# A minibinder against the bacterial ribonuclease P protein component

Target sequence: MRKRADFLACNKGRRQPMPGFVLLVRDRKDGDPAMRLGITVTKKIGGAVVRNRMKRRFRALARTILPQSGVTGADHVLIGRSDGIERDFSALTRELEKALVRVKAPPSEQELRQNQRRDQPKRPGKRR

Starting binder sequence: MKELKRGEDYEVLERREDDSVIDIVVVVKKSALKKFERLVERIARREGLFAFLQVLPLSSKYYRVIISAWPAKNHEYVDL

Computed backbone of the complex, before any changes:
């Protein structure tokens, strides 16, 4: 349908968190081989200058890597994380390449357990 | 009735929020997955969120579903 309408309220696919971002990949299964990209940088990342810089870096990162390593016919989303604000560009590059390899492969049992525990709190601190 | 029942059709195991994203881990009956997806979509639209589901095998009757949700207003579409 419309470009924006295709990535709406609820999507299903592969999720790979990395230190500087979270990668989400949705295979559209619509016969269109085009790769698409969305970027999200929330206000929790920082002020406008910090967020705009992160967006520029993520656009550059994705334009370099997705044509070679992206998933054909899929929508890709990069969600910025705090650890990505000052993260070295070469590190972001290696991590996006690794994340793309992982989302193209089936999840392993060990990989599933690691994803479950990546953001576990070290101590009880969440409100109920 | 078409409505899902928490505690019967699905159960929330964990909810986390970091600086960018709400993550929710849910166990869902395989037979209820499509209804669960529609429920998540309805909530996401009402709250102005995108929701993203990774559906993982868990058992013969259940999926483990990881839901990531974030504000739709902060999303930028990029031409490649």
């Amino acid at each position: 349908m419309r470009k924006r309408a295709d990535f709406l309220a609820c999507n299903k696919g592969r999720r790979q968190p990395m230190p500087g971002f979270v990668l989400l990949v949705r295979d559209r299964k619509d016969g269109d081989p085009a790769m698409r990209l969305g970027i999200t940088v929330t206000k929790k990342i920082g002020g406008a200058v910090v967020r705009n810089r992160m967006k520029r870096r993520f656009r550059a990162l994705a334009r370099t890597i997705l044509p070679q390593s992206g998933v054909t016919g899929a929508d890709h989303v990069l969600i910025g994380r705090s650890d990505g604000i000052e993260r070295d560009f070469s590190a972001l590059t290696r991590e996006l390449e690794k994340a793309l390899v992982r989302v193209k492969a089936p999840p392993s049992e060990q990989e599933l357990r690691q994803n479950q525990r990546r953001d576990q709190p070290k101590r009880p601190g969440k409100r109920r | 009735m078409k409505e899902l029942k928490r505690g019967e059709d699905y159960e929330v195991l964990e909810r986390r929020e970091d600086d960018s994203v709400i993550d929710i881990v849910v166990v869902v009956k395989k037979s209820a997955l499509k209804k669960f997806e529609r429920l998540v979509e309805r909530i996401a639209r009402r709250e102005g969120l995108f929701a993203f589901l990774q559906v993982l095998p868990l058992s013969s009757k259940y999926y483990r579903v990881i839901i990531s949700a974030w504000p739709a207003k902060n999303h930028e579409y990029v031409d490649l």

The target is the protein subunit of ribonuclease P, the enzyme that trims the 5′ end of precursor tRNA. Binder strand 3 pairs backbone to backbone with target A9, N11 and G13, while strand 5 and the tail pair with target L37 and I39. Between them, binder W70 on strand 4 rests against target L24, T40 and I79. The binder loop containing D19 and S20 reaches target G80 and S82.

All structures and binding effects here are computed predictions, not experimental measurements. Each mutant is built on the current lead, the best design so far, and compared with it. Swaps are always in the binder, and target residues are labelled as such.

## The pairing strands

Q54E is expected to raise affinity for the target. On strand 3, Q54 lies against target R15 and hydrogen bonds to its backbone. E54 stays against that arginine and adds a salt bridge to target R14, which may outweigh the nearby negative charge of target E111 in this design. The mutant becomes the current lead.

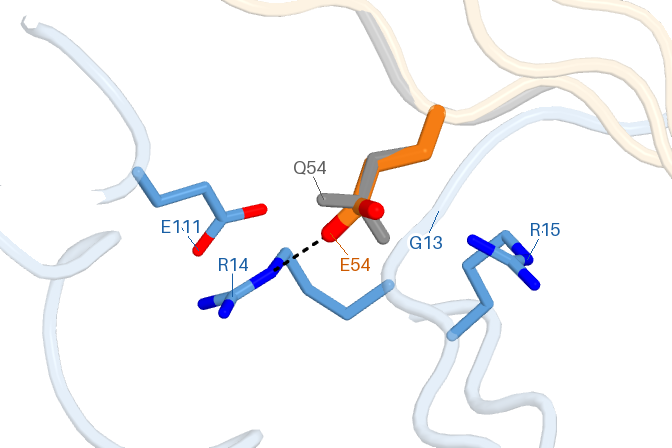
Q54E beside target G13, R14, R15 and E111, with the old side chain gray, the new one orange and target residues blue. Only one of the repeated predictions is pictured each time, with dashes for its possible hydrogen bonds; the discussion ignores those that don't recur across predictions.

H75F likely leaves complex formation unaffected. H75, on strand 5, contacts target G38 and V77 and hydrogen bonds to target T40. Phenylalanine cannot make that bond but reaches target F7, possibly an even trade. The lead keeps H75.

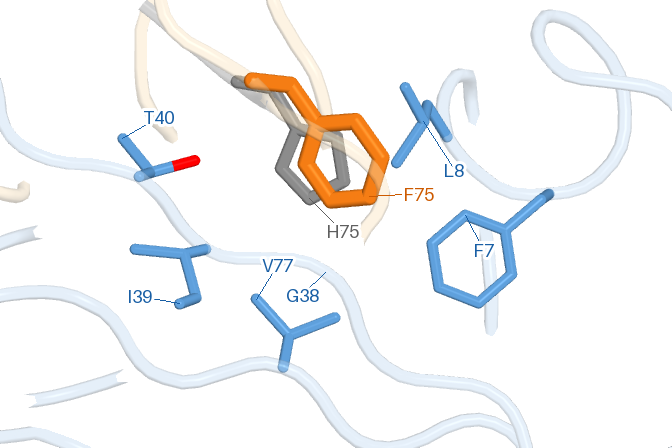
H75F with target F7, G38, T40 and V77.

F52D probably binds far more loosely than the current lead. The F52 ring on strand 3 covers target N11 through R14 and L24 through R26. The mutant cannot be placed reliably, so its contacts are unknown, but a short, charged side chain plausibly fills this site poorly and is costly to bury. F52 stays.

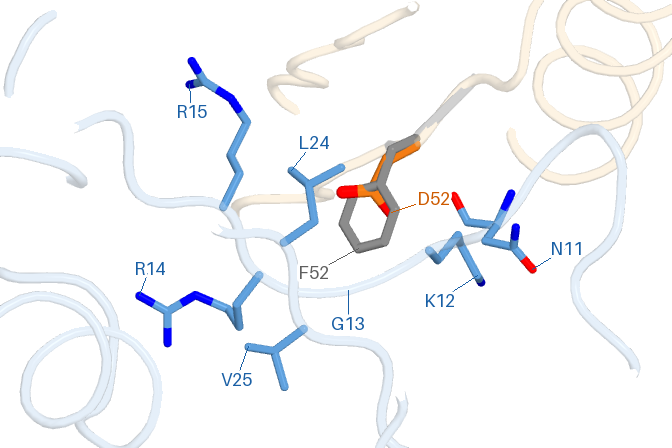
F52D laid onto the earlier design's pose, with target N11 through R15, L24 and V25.

Modelling suggests that the binder loses affinity with A51F. The backbone of A51 hydrogen bonds to target A9 and N11, whereas F51 only grazes target C10 and N11, and binder E41 loses contact with target C10. The ring seems too bulky for the chains to pair closely, and the swap is dropped.

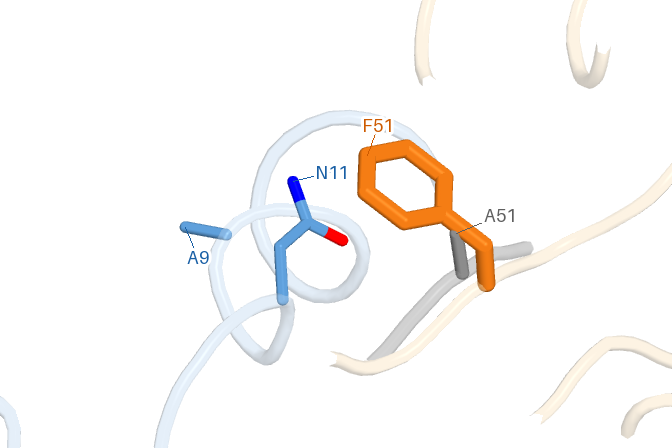
A51F with target A9 and N11.

## Strand 4 and its neighbours

The complex with S68T/N74D is likely tighter than with the current lead. T68 on strand 4 keeps the serine's hydrogen bond to target R15, and D74 in the following loop keeps the asparagine's contact with target T42. Elsewhere, binder L13 and L58 reach target D119, while L56 leaves target P107. The local contacts do not explain the gain, and neither swap can be credited alone. Both carry forward.

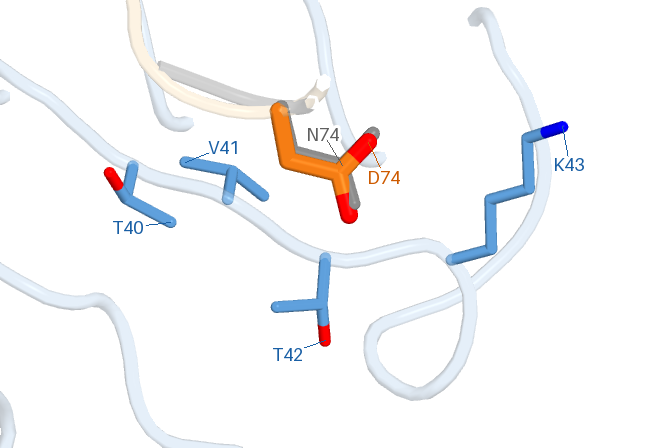
N74D with target T40, V41, T42 and K43.

For F50L, predicted binding moves in neither direction. F50 on strand 3 lies across target F7, L8 and A9, and leucine only brushes target L8 and A9. The ring may contribute little, or new contacts of V55 with target K12 and L56 with target P107 may compensate. The lead is unchanged.

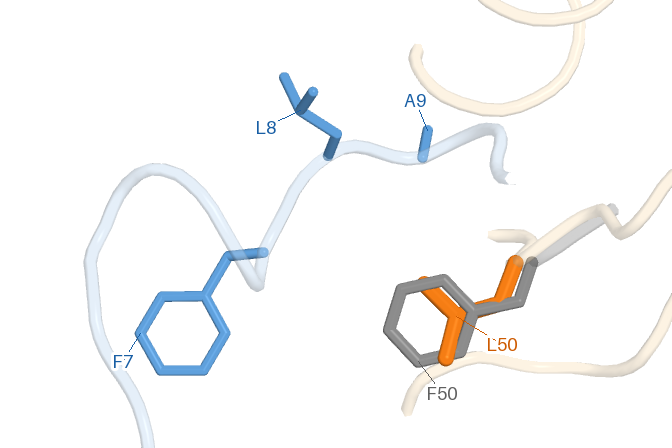
F50L with target F7, L8 and A9.

H75T is expected to leave affinity intact. Threonine gives up target V77 but still touches target G38 and hydrogen bonds to target T40. Binder D74 gains backbone pairing with target V41, perhaps offsetting contacts lost by E17, D19 and S20. The swap is not kept.

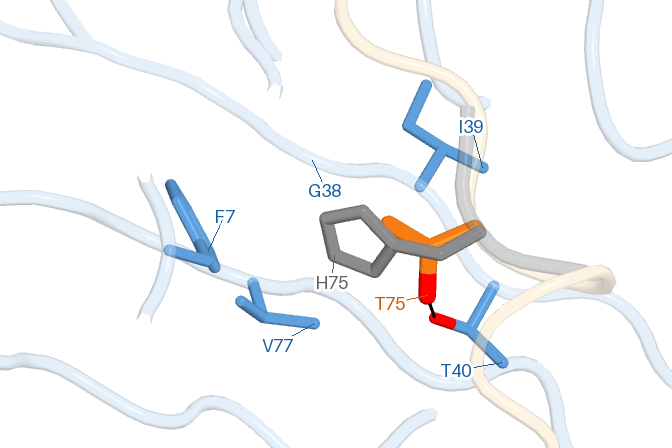
H75T with target G38, T40 and V77.

## The loops and the middle of strand 3

S20G likely favors complex formation. S20 touches target I45 and hydrogen bonds to the backbone of target G80, while glycine only skims target T42 and K44. Neighbouring D19 now reaches target I45, although the salt bridges from E17 to target K44 and from D18 to target R81 disappear. Glycine's backbone freedom may let the loop settle more comfortably. This mutant becomes the current lead.

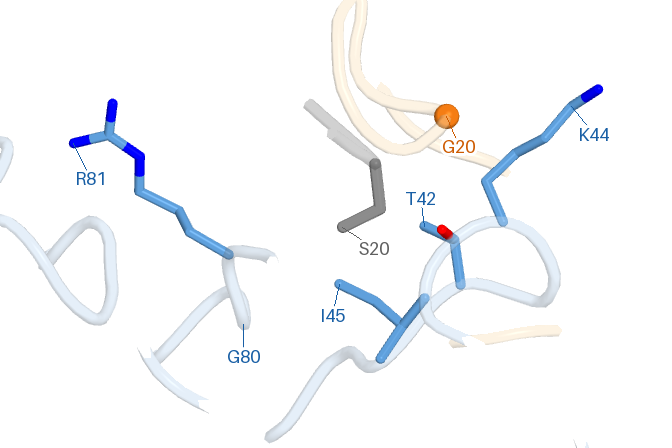
S20G with target T42, K44, I45, G80 and R81.

D19Y is probably indistinguishable from the current lead. Tyrosine loses the aspartate's hydrogen bonds to target S82, keeps the backbone bond to target T42 and adds contact with target K44. Extra packing may replace the polar bonds. D19 stays.

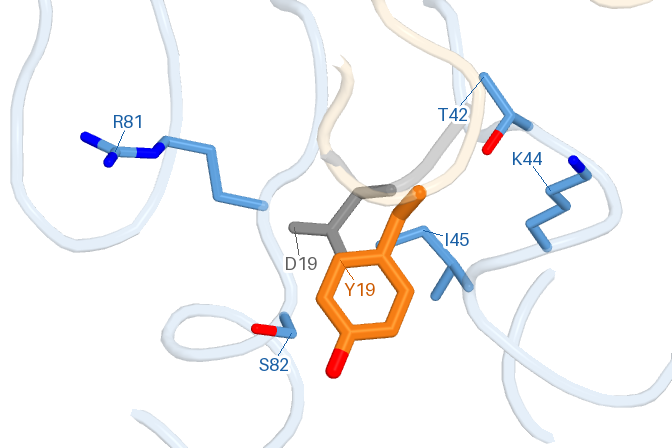
D19Y with target T42, K44, I45 and S82.

Modelling suggests that the binder retains its affinity with F52L. Leucine covers less surface than the ring but still meets target K12, G13 and L24. Set beside F52D, this implies that the site needs a hydrophobic side chain, though not necessarily an aromatic one. The lead keeps F52.

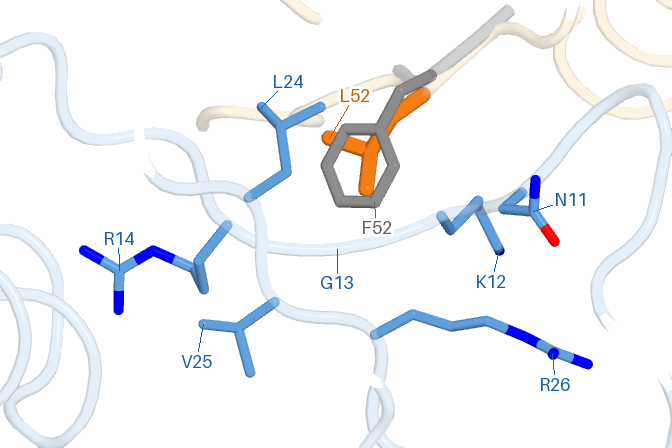
F52L with target N11 through R14 and L24 through R26.

The complex with R46K/E54Q is likely no different in strength from that with the current lead. Position 46, on the helix, has no lasting target contact with either residue. Q54 loses the salt bridge to target R14 but hydrogen bonds to target E111, which may compensate. Neither swap is kept.

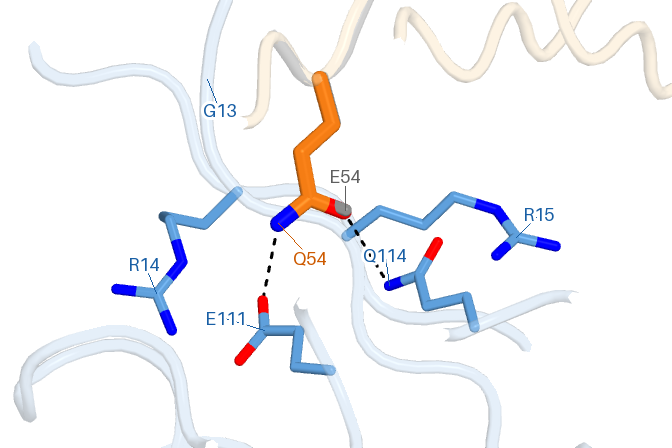
E54Q with target R14, R15, E111 and Q114.

For D74E, predicted binding stays level. Both acids rest on target T42, and the longer glutamate also hydrogen bonds to the backbone of target K43. That bond may only repay the cost of ordering a more flexible side chain. D74 stays.

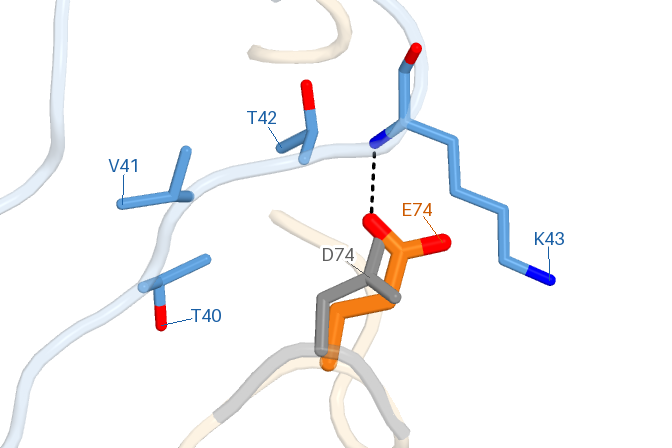
D74E with target T40, V41, T42 and K43.

G20F is expected to lower affinity. Where glycine makes little contact, the ring leans on target R81, but D19 loses its contact with target I45. Together with S20G, this suggests that the loop's shape matters more than side-chain contact at position 20. The lead keeps glycine.

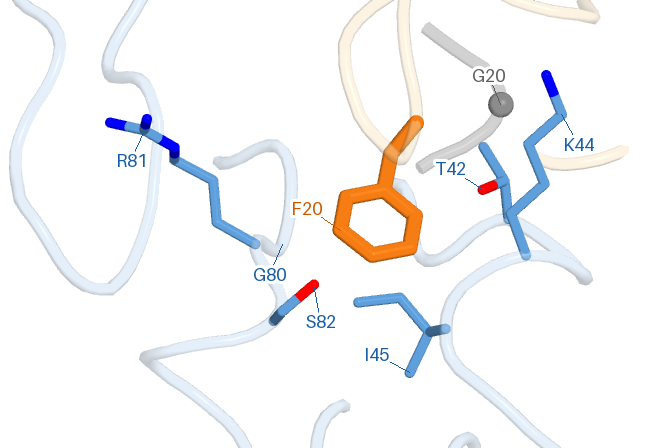
G20F with target T42, K44, I45 and R81.

## Side chains on strands 5 and 3

H75F, now made on the lead containing G20, likely has no effect on complex formation. It again exchanges the hydrogen bond to target T40 for contact with target F7. Histidine, threonine and phenylalanine all touch target G38, and the position appears tolerant. H75 remains.

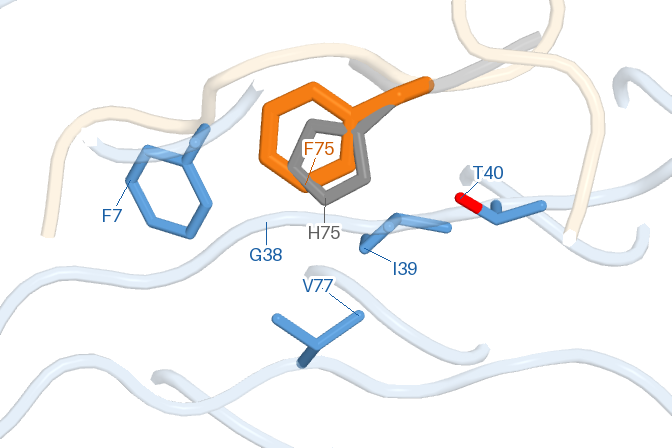
H75F with target F7, G38, I39, T40 and V77.

E54Q alone probably binds as well as the current lead. Glutamine stays against target R15 and again trades the salt bridge with target R14 for a hydrogen bond to target E111. The predicted advantage of glutamate in the starting design therefore seems to depend on the surrounding sequence, for reasons the contacts do not settle. E54 is retained.

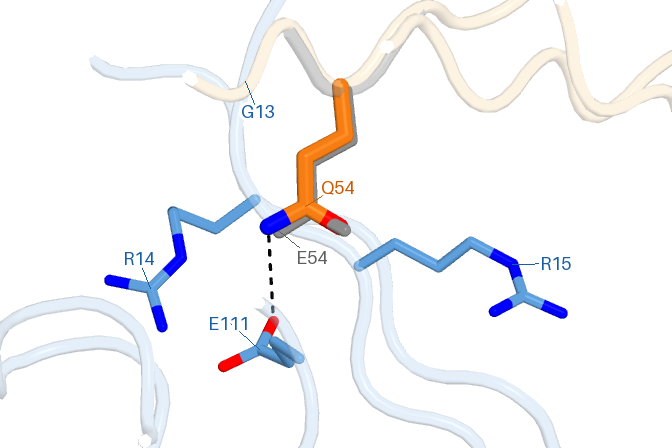
E54Q with target G13, R14, R15 and E111.

## Around the rim of the interface

Modelling suggests that affinity holds with R45D/I66S. On the helix, R45 rests on target A9, which aspartate hardly reaches. On strand 4, I66 lies against target R15, while serine makes no stable contact. Both original contacts look dispensable, but the lead is unchanged.

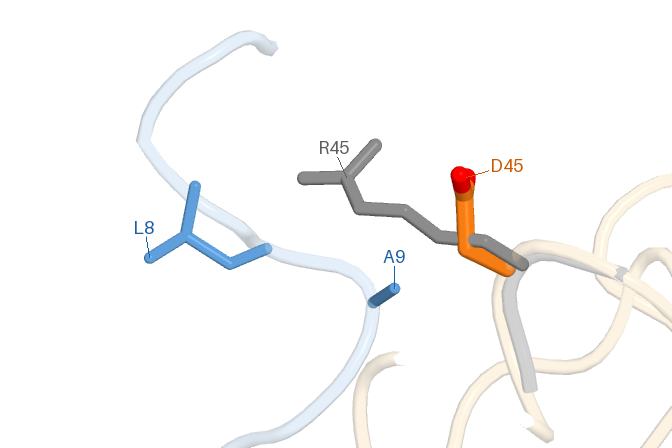
R45D with target L8 and A9.

The complex with D19P/Y77Q is likely looser than with the current lead. Proline has neither a backbone NH nor a polar side chain, and the hydrogen bonds of D19 to target T42 and S82 vanish. On strand 5, Q77 settles against target R4, which tyrosine touches only lightly. A disturbed loop is a plausible cause, but neither swap is tested alone. Both are dropped.

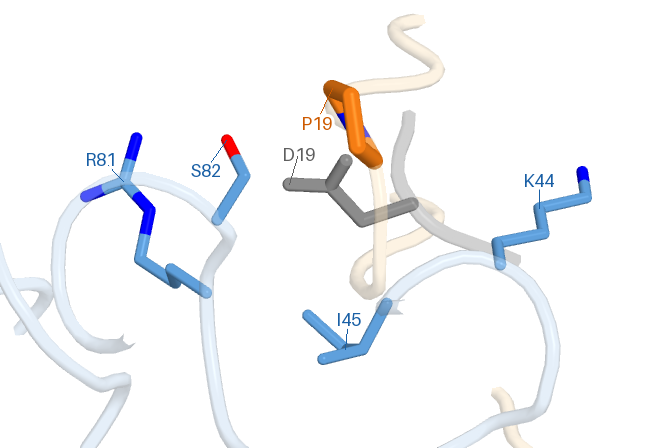
D19P with target K44, I45, R81 and S82.

For F50D, predicted binding shows no clear shift. The ring's packing against target F7 and A9 gives way to faint contact with target L8 and A9, while V55 gains contact with target K12 and D74 pairs with target V41. As with F50L, the ring appears unnecessary. The swap is not carried forward.

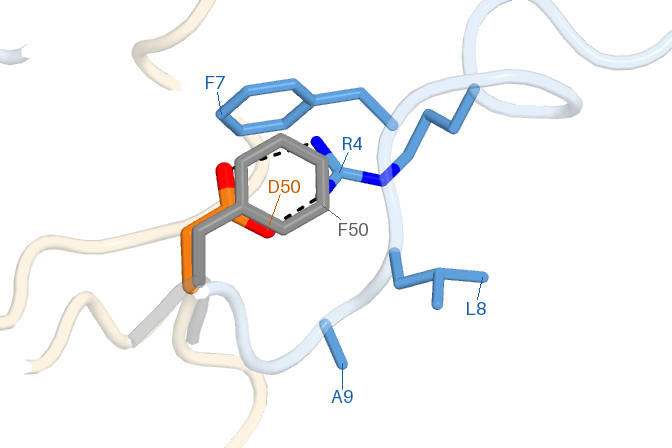
F50D with target R4, F7, L8 and A9.

## The whole interface

The best design overall carries S20G/Q54E/S68T/N74D. It is predicted to bind far better than the starting design, and its interface is modelled with confidence.

Final binder sequence: MKELKRGEDYEVLERREDDGVIDIVVVVKKSALKKFERLVERIARREGLFAFLEVLPLSSKYYRVIITAWPAKDHEYVDL

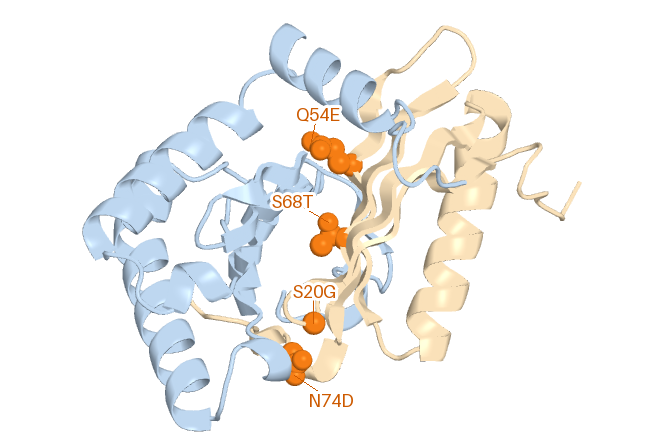
The final complex, with the target pale blue, the binder pale orange and side chains that differ from the start as orange spheres.

The predictions favor close backbone pairing of binder A51 and L53 with target A9, N11 and G13, supported by a small residue at 51 and a hydrophobic one, phenylalanine or leucine, at 52. W70 and the C-terminal residues E76, V78 and L80 supply further packing or backbone bonds, although no mutant tests them. The models also favor glycine at 20 and the T68/D74 pair. Glutamate at 54 suits target R14 and R15, but glutamine does about as well in the final design.

Binder positions 50 and 75 accept varied side chains, and an added contact alone does not ensure a predicted gain. The changes to avoid, by these predictions, are aspartate at 52 above all, a bulky ring at 51 or 20, and the D19P/Y77Q combination.